# Mutating a nanobody against a bacterial NRDE family protein

The starting design is a 122-residue nanobody (VHH) set against a bacterial NRDE family protein, possibly a single domain of it.

Target: MCLISLNWRAHARYELVLVANRDEFHHRPTAAADWWADAPDVFGGRDLSQGGGWLAVSRQRRLAAVTNVRRMVQPDANAPSRGALVADFMRSTQSAAEFAKRLRGRADAYAGFNLLLYDGESLLYTTNHDGFHSERLTPGIHAVSNASLDTPWPKLVRLRDRMSSWTEQAQTDDAALFAALADDQIADDAALPDTGVGLELERLLSPAFIRGPQYGTRACSVIALSTDGTLQFSERRFGPGGSALGETRESFSTILRS

Starting nanobody: QVQLQESGGGLVQAGDSLRLSCTTSGSTSNILAMGWFRQAPGEEREFGASIYFDGDTEYADSVKGRFTISRDNAKNTVYLQMNSLKAEDTAVYYCAAGKTRSPDTREFYDYWGQGTQVTVSS

In silico complex, binder last:
């Protein structure tokens, strides 16, 4: 997962709206979003090489999403999958705060990550980038890519601004949100981050939608949790060069545990 | 135009460890991944391990837990630490690099080293 923007309790009709792009190597096996065979109340895509996920929701009104931090730092040789963090939270009944507290003691074993955790009450941002920390998000518009929360990379700013406009106009259709995720404009060199990967790769990675032949956007996802607890999950899938490979739409009622 | 040079091969006994190095030179920008492949006599070249631009790694099942790929960007060098070596690990080991390329090519790794021989005696 490489880019997320979200509306947290700032839209009259929605508790949470989350939009996300998963960028990945095209050769990595991935399952389309579906109910998980090993956790039947969990819905999301699966990383078939590691068995984890990048974005998942549940009938118990839980959500988890992870982005990788882009930096040229070597992780531990046996680093666990960051996608396992999504699966672990989605299978558990812990609050987001309890999960984050338990993660602190083992977070350094992972490569750099940003983790968004929704437990039906709170939305937490947790990261091991520049030391482990966790924070409860305040109502509003947030975004994260492959650096810290709200770090103003060109794609992050553009997506966050379009989420803000969508919210201010009280929109409820996802067509504008998918259009925002389809933004393939390469940023000007002066605005590019320097993560150590080199200028040409910083250009390739700069748009929200990446169209590389080996590496690119594999999924665009829109999640909308209505204030009445109805959840809509929409995923559009893409192959090399941005070729369309299909779409999944799912809608279901969620139930908080009593 | 990336040039790759492997070093560190040799003859070792089963159970020993060995560390291979791959130094990159030339045009090193836009490297998406560095990898190690191996080829035993009479066999096809097989994937061993990769390290990606974001630090993620990938291993073939046959080497998971025994081999470790790592990178030192200051030295433009990628390493393969091979522990608990077995006779079946005997092969020529090739370093490979994948860069961004035109959409017309379907091969992920575009650049290859000359190879270094690893021989594991029992």
């Amino acid at each position: 997962m490489c880019l997320i923007s979200l509306n947290w309790r700032a839209h009259a009709r929605y508790e949470l709206v989350l939009v996300a792009n998963r960028d990945e190597f095209h050769h990595r096996p991935t399952a389309a979003a579906d109910w998980w065979a090993d956790a039947p109340d969990v819905f999301g895509g699966r990383d078939l090489s590691q068995g984890g996920g990048w974005l998942a929701v549940s009938r118990q009104r839980r959500l988890a999403a992870v982005t990788n931090v882009r930096r040229m730092v070597q992780p531990d040789a046996n680093a666990p999958s960051r996608g396992a963090l999504v699966a672990d939270f989605m299978r558990s009944t812990q609050s987001a705060a309890e999960f984050a507290k338990r993660l602190r003691g083992r977070a350094d074993a992972y490569a750099g990550f940003n983790l968004l955790l929704y437990d039906g009450e709170s939305l937490l941002y947790t990261t091991n980038h520049d030391g482990f920390h966790s924070e409860r998000l305040t109502p509003g518009i947030h975004a994260v890519s492959n650096a810290s929360l709200d770090t103003p990379w060109p794609k992050l700013v553009r997506l966050r601004d379009r989420m803000s406009s969508w919210t201010e106009q009280a929109q409820t259709d996802d067509a504008a949100l998918f259009a925002a995720l389809a933004d393939d404009q390469i940023a000007d060199d002066a605005a590019l981050p320097d993560t150590g990967v080199g200028l040409e790769l910083e250009r390739l990675l700069s748009p929200a939608f990446i169209r590389g032949p080996q590496y690119g956007t594999r999924a665009c996802s829109v999640i909308a949790l209505s204030t009445d607890g109805t959840l809509q999950f929409s995923e559009r899938r893409f192959g090399p060069g941005g070729s369309a490979l299909g779409e999944t739409r799912e809608s279901f009622s969620t139930i908080l545990r009593s | 135009q990336v040039q790759l040079q492997e070093s560190g091969g040799g003859l070792v006994q089963a159970g020993d460890s060995l560390r291979l190095s791959c130094t990159t030179s030339g045009s090193t920008s836009n490297i998406l991944a560095m990898g190690w492949f191996r080829q035993a006599p009479g066999e096809e070249r097989e994937f061993g391990a990769s390290i990606y631009f974001d630090g993620d790694t990938e291993y073939a099942d046959s080497v998971k837990g025994r081999f470790t790929i790592s990178r030192d960007n200051a030295k433009n060098t990628v390493y393969l630490q091979m522990n608990s070596l077995k006779a079946e690990d005997t092969a020529v080991y090739y370093c490979a690099a994948g860069k961004t390329r035109s959409p017309d090519t379907r091969e992920f790794y575009d650049y290859w080293g000359q190879g270094t021989q690893v021989t594991v005696s029992s």

Both chains are numbered sequentially, without antibody numbering, and every mutation is in the nanobody. All structures and binding changes here are computed, not measured in the lab.

The nanobody's L32 (CDR1), Y52 and F53 (CDR2) and F108 (CDR3) gather around the target's F25. Its N30 hydrogen-bonds to target E200, its D56 forms a salt bridge with target R82, and its framework lies along the target loop carrying M72, Q74 and A77.

## Step 1: Y52M and D56M

Is predicted binding diminished by Y52M and D56M? Yes, and the variant cannot be placed reliably. These CDR2 mutations remove a ring resting on target F25 and the charge paired with target R82. Methionine replaces neither feature, so either loss could matter.

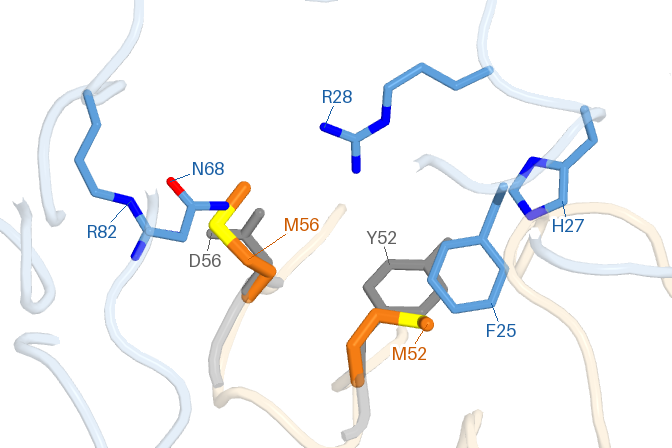
Y52M and D56M overlaid on the earlier pose near target F25 and R82, with old side chains gray, new ones orange and target residues blue. Each close-up shows one of several predicted models, with close polar atoms joined by dashes; the text goes by what most predictions agree on, which may be fewer bonds.

## Step 2: F53E and K99T

Do F53E and K99T hurt or help predicted binding? They hurt, leaving the pose uncertain. F53 lies against the target's F25, R70, L201, L205 and Y215, largely nonpolar surroundings that probably disfavor glutamate. K99 in CDR3 bonds to target Q214 through its backbone, which threonine could in principle also do.

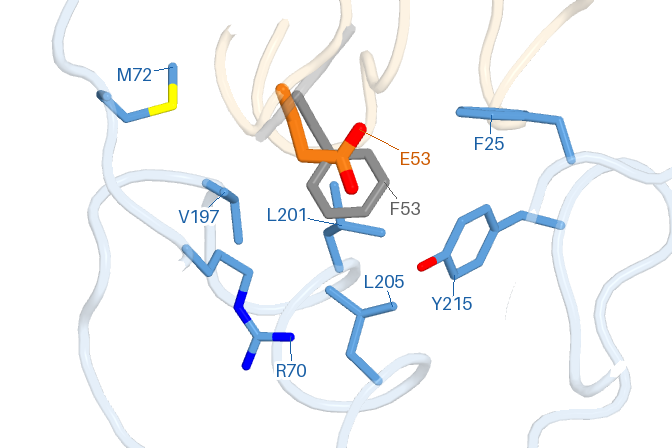
F53E overlaid on the earlier pose near target F25, L201, L205 and Y215.

## Step 3: D54V and R101W

What would you expect from D54V and R101W? Probably weaker binding, with no dependable pose. D54 in CDR2 only grazes target N68 and R71, and R101 in CDR3 only grazes target Q214. Such light contacts do not explain the loss.

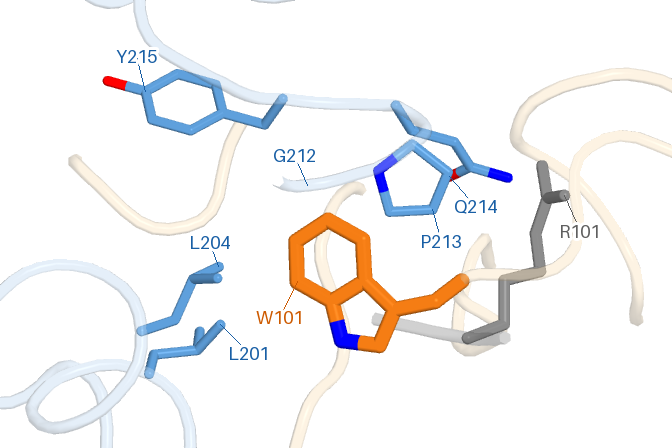
R101W near target P213, Q214 and Y215.

## Step 4: L32F and F53L

Do L32F and F53L diminish predicted binding? They do, and the placement becomes doubtful. Both original residues touch target F25 and L201. Exchanging them preserves hydrophobic character but moves the ring, suggesting that shape matters here.

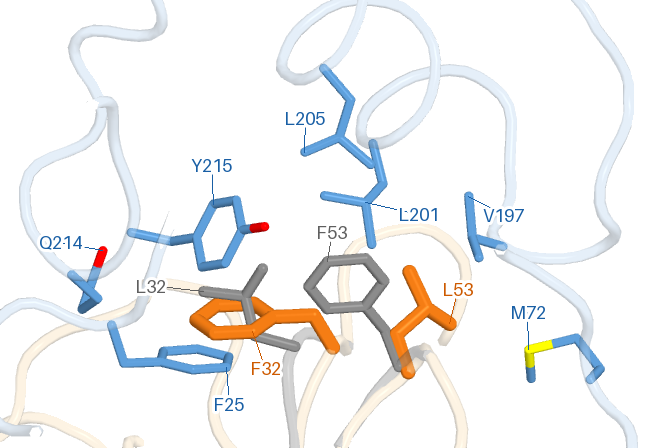
L32F and F53L overlaid on the earlier pose near target F25, L201 and Y215.

## Step 5: L32V and F108Y

Do L32V and F108Y help or hurt in the model? They hurt, and no clear pose emerges. Both original residues contact target F25 and Q214. Valine shortens one side chain and tyrosine adds a hydroxyl to the other, but this pair cannot separate the effects.

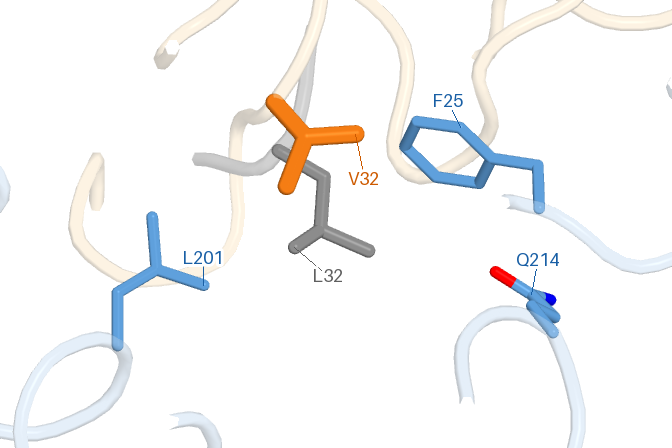
L32V near target F25, L201 and Q214.

## Step 6: F53W and E58Y

What should F53W and E58Y do? Expect weaker binding, likely, with an unresolved pose. Tryptophan may be too bulky for the space F53 fills beside target L205 and Y215. E58 in CDR2 just brushes target H27, though its replacement could also contribute.

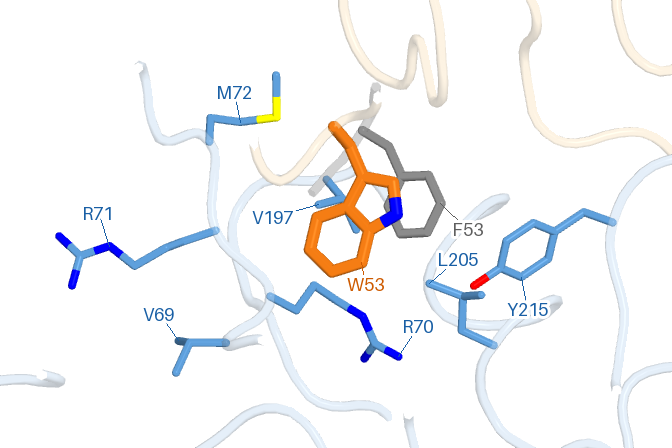
F53W near target R70, V197, L205 and Y215.

## Step 7: R101S and D110Q

Is predicted binding diminished by R101S and D110Q? No, it is enhanced, and both CDR3 mutations carry forward in the best design so far. Position 101 gives up a faint contact with target Q214, while position 110 acquires one.

Elsewhere, nanobody S29 gains a hydrogen bond to target E200 and D56 a salt bridge to target R28, while L32 leaves target L201. The benefit may therefore be indirect.

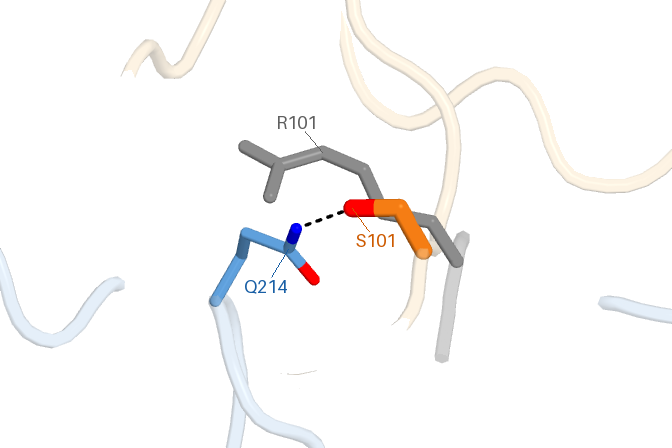
R101S beside target Q214.

## Step 8: F53I and F108I

Do F53I and F108I hurt or help predicted binding? They hurt badly, and the pose is unreliable. Both rings touch target F25, with F53 also reaching target V197, L201, L205 and Y215. Branched isoleucine may cover these surfaces poorly.

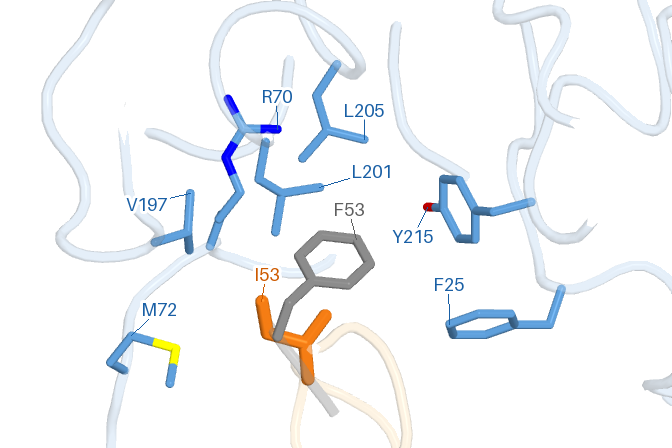
F53I near target F25, V197, L201, L205 and Y215.

## Step 9: I31T and D54S

What would you expect from I31T and D54S? Probably much weaker binding, without a settled pose. I31 in CDR1 skims target L201, and D54 skims target R70 and R71. The contacts leave so large a drop unexplained, though both replacements of D54 remove a negative charge near arginine.

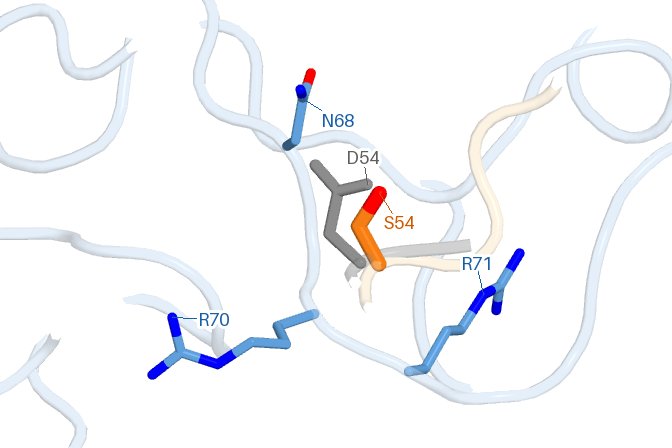
D54S overlaid on the earlier pose near target N68, R70 and R71.

## Step 10: S29A and L32V

Do S29A and L32V diminish predicted binding? No, it stays about the same, and neither CDR1 mutation is kept. Alanine loses the hydrogen bond to target E200. Valine retains target F25 and trades Q214 for L201, while new CDR2 hydrogen bonds to target H27, N68 and Q50 may compensate.

Tolerance of valine here casts suspicion on F108Y in step 5, although the background differs.

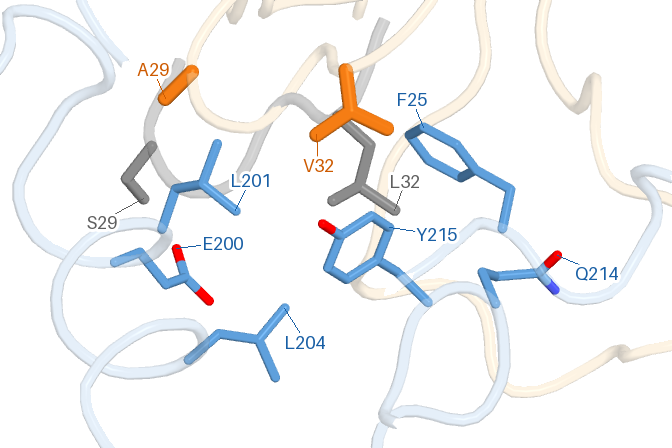
S29A and L32V near target F25, E200, L201 and Q214.

## Step 11: F53L and P103I

Do F53L and P103I help or hurt in the model? They hurt greatly, and the placement is uncertain. Leucine probably cannot match the ring's broad contact with the target's hydrophobic patch. P103 hardly meets target P213, but losing proline could alter the shape of CDR3.

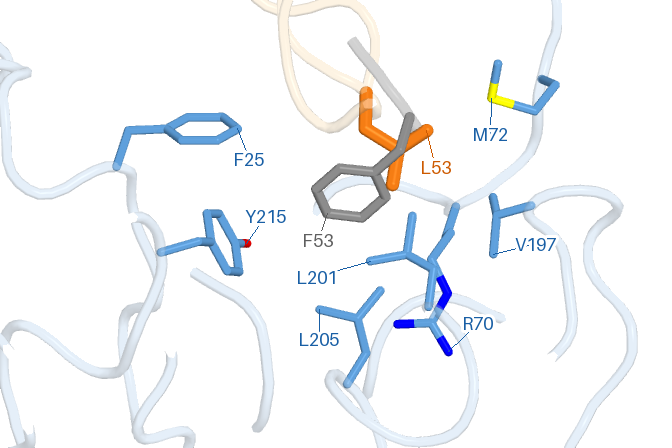
F53L near target F25, L201, L205 and Y215.

## Step 12: L32R and F53L

What should L32R and F53L do? Expect far weaker binding, likely, with no trustworthy pose. The ring at 53 goes again, and a long, charged side chain replaces the leucine beside target F25 and Q214. Either could disturb the nonpolar packing.

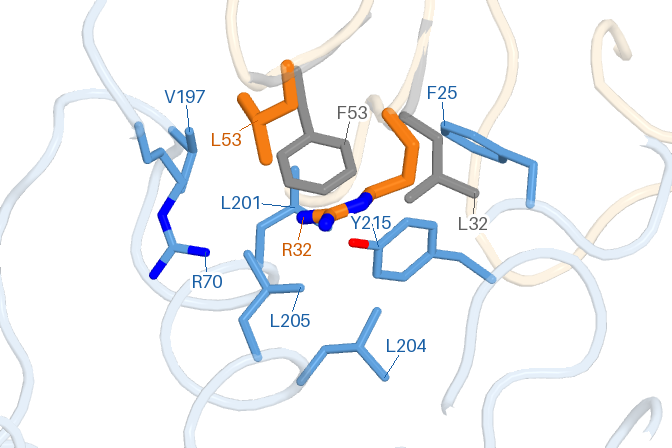
L32R and F53L overlaid on the earlier pose near target F25, L201 and L205.

## Step 13: T57S and E58L

Is predicted binding diminished by T57S and E58L? Yes, sharply, and the variant has no clear placement. In CDR2, T57 only brushes target Q74, but E58 now forms a salt bridge with target R28. Leucine cannot supply that charge, making it the likelier cause.

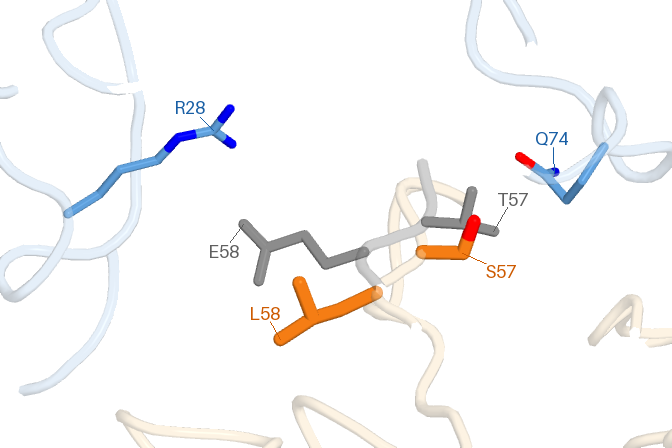
T57S and E58L near target R28 and Q74.

## Step 14: Y52D and R106G

Do Y52D and R106G hurt or help predicted binding? They help greatly, and both join the best design so far. Y52 rests on target F25 and R28. Aspartate keeps the F25 contact but sits near target E24, a like charge that would normally repel it. Position 106 in CDR3 has no lasting target contact before or after.

The pose shifts. Nanobody S29 and N30 lose hydrogen bonds to target E200, while N30 settles against target G198 and bonds to the backbone of V197 and L199. Smaller side chains may permit this new seating, but neither mutation can be credited alone.

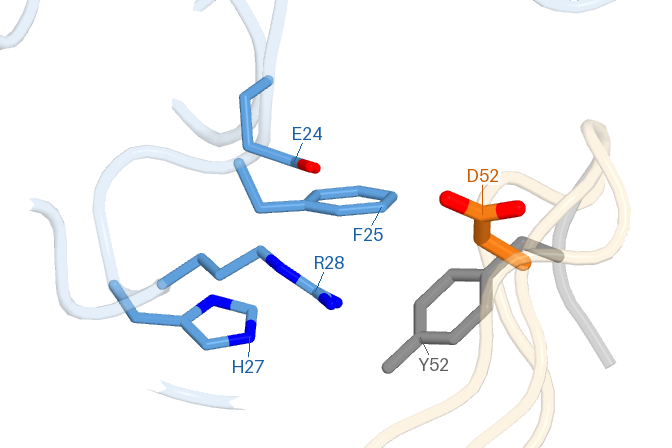
Y52D near target E24, F25, H27 and R28.

## Step 15: S29D and F108L

What would you expect from S29D and F108L? Probably stronger binding, and both carry forward. Position 29 grazes target V197 and G198 before and after. Leucine at 108 keeps target F25 and Q214 but releases H27, so a ring appears dispensable there.

Framework T68 gains contact with target N78, while L32 leaves target Q214 and F53 leaves target F25. These exchanges do not clearly explain the gain.

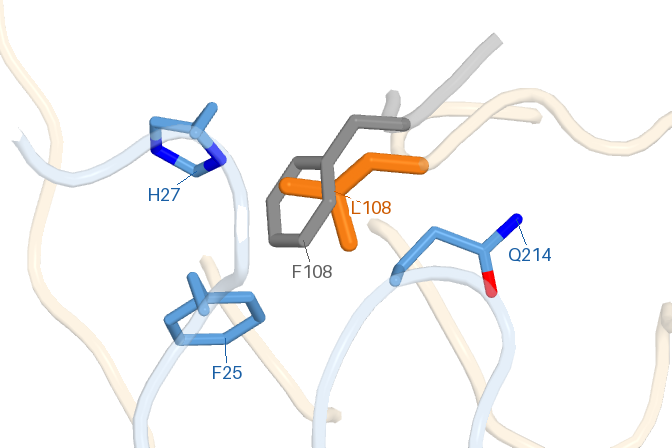
F108L near target F25, H27 and Q214.

## Step 16: M34V and T100P

Do M34V and T100P diminish predicted binding? Yes, greatly. Position 34 in CDR1 makes no steady contact either way. T100 in CDR3 rests against target L201, whereas proline only skims target F25 and Q214.

The pose moves, and N30 loses its hold on target V197, G198 and L199. New contacts from nanobody D29 and F53 apparently fail to compensate. Proline may distort the loop, though M34V could also disturb the fold.

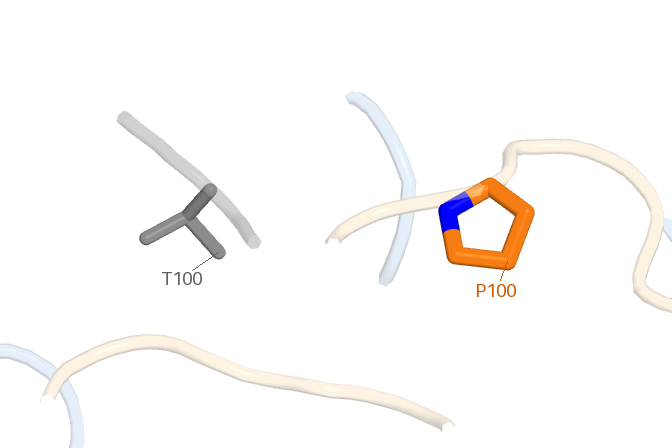
T100P with the old nanobody overlaid on the new pose, where no target residue is near enough to draw.

## Step 17: F53I and L108Y

Do F53I and L108Y help or hurt predicted binding? They hurt badly, leaving no reliable pose. Isoleucine removes the ring lying against target L201, L205 and Y215, while tyrosine brings bulk and a hydroxyl to the site beside target F25 and Q214. Either may fit poorly.

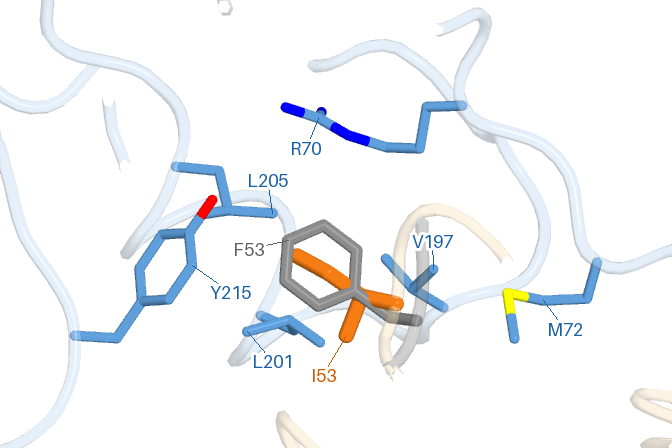
F53I near target V197, L201, L205 and Y215.

## What this target favors

The best design overall comes from step 15 and carries S29D, Y52D, R101S, R106G, F108L and D110Q. It is predicted to bind far better than the start, with a confidently modelled interface.

Final nanobody: QVQLQESGGGLVQAGDSLRLSCTTSGSTDNILAMGWFRQAPGEEREFGASIDFDGDTEYADSVKGRFTISRDNAKNTVYLQMNSLKAEDTAVYYCAAGKTSSPDTGELYQYWGQGTQVTVSS

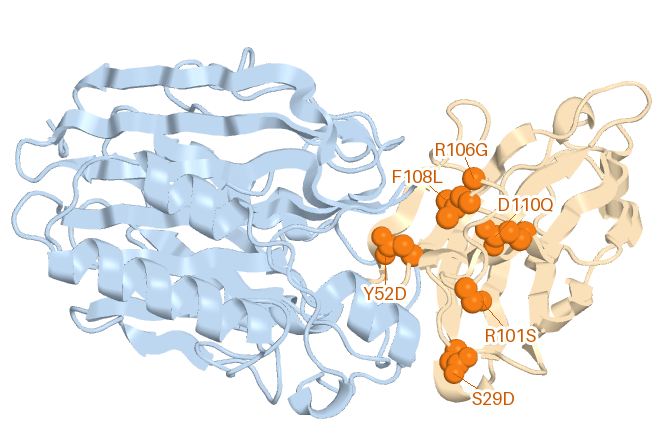
The final complex, with the target pale blue, the nanobody pale orange and mutated side chains as orange spheres.

The predictions favor phenylalanine at nanobody position 53, against target L201, L205 and Y215. Every variant replacing it fares worse, although each carries a second mutation. Around target F25 they favor aliphatic side chains: leucine or perhaps valine at 32, and leucine at 108. Threonine at 100 adds contact with target L201.

Polar residues surround this core. Nanobody N30 bonds to the target backbone around V197 to L201. In CDR2, D54 and D56 bond to target N68, D56 pairs with target R82, and E58 bonds to target H27. Aspartate at 52 is accommodated despite target E24, and framework T68, S70 and N73 hold the target loop from M72 to N78.

On this paired evidence, the predictions favor keeping the acidic residues at 54, 56 and 58, and avoiding any replacement of F53, large side chains at 32, tyrosine or isoleucine at 108, and proline at 100.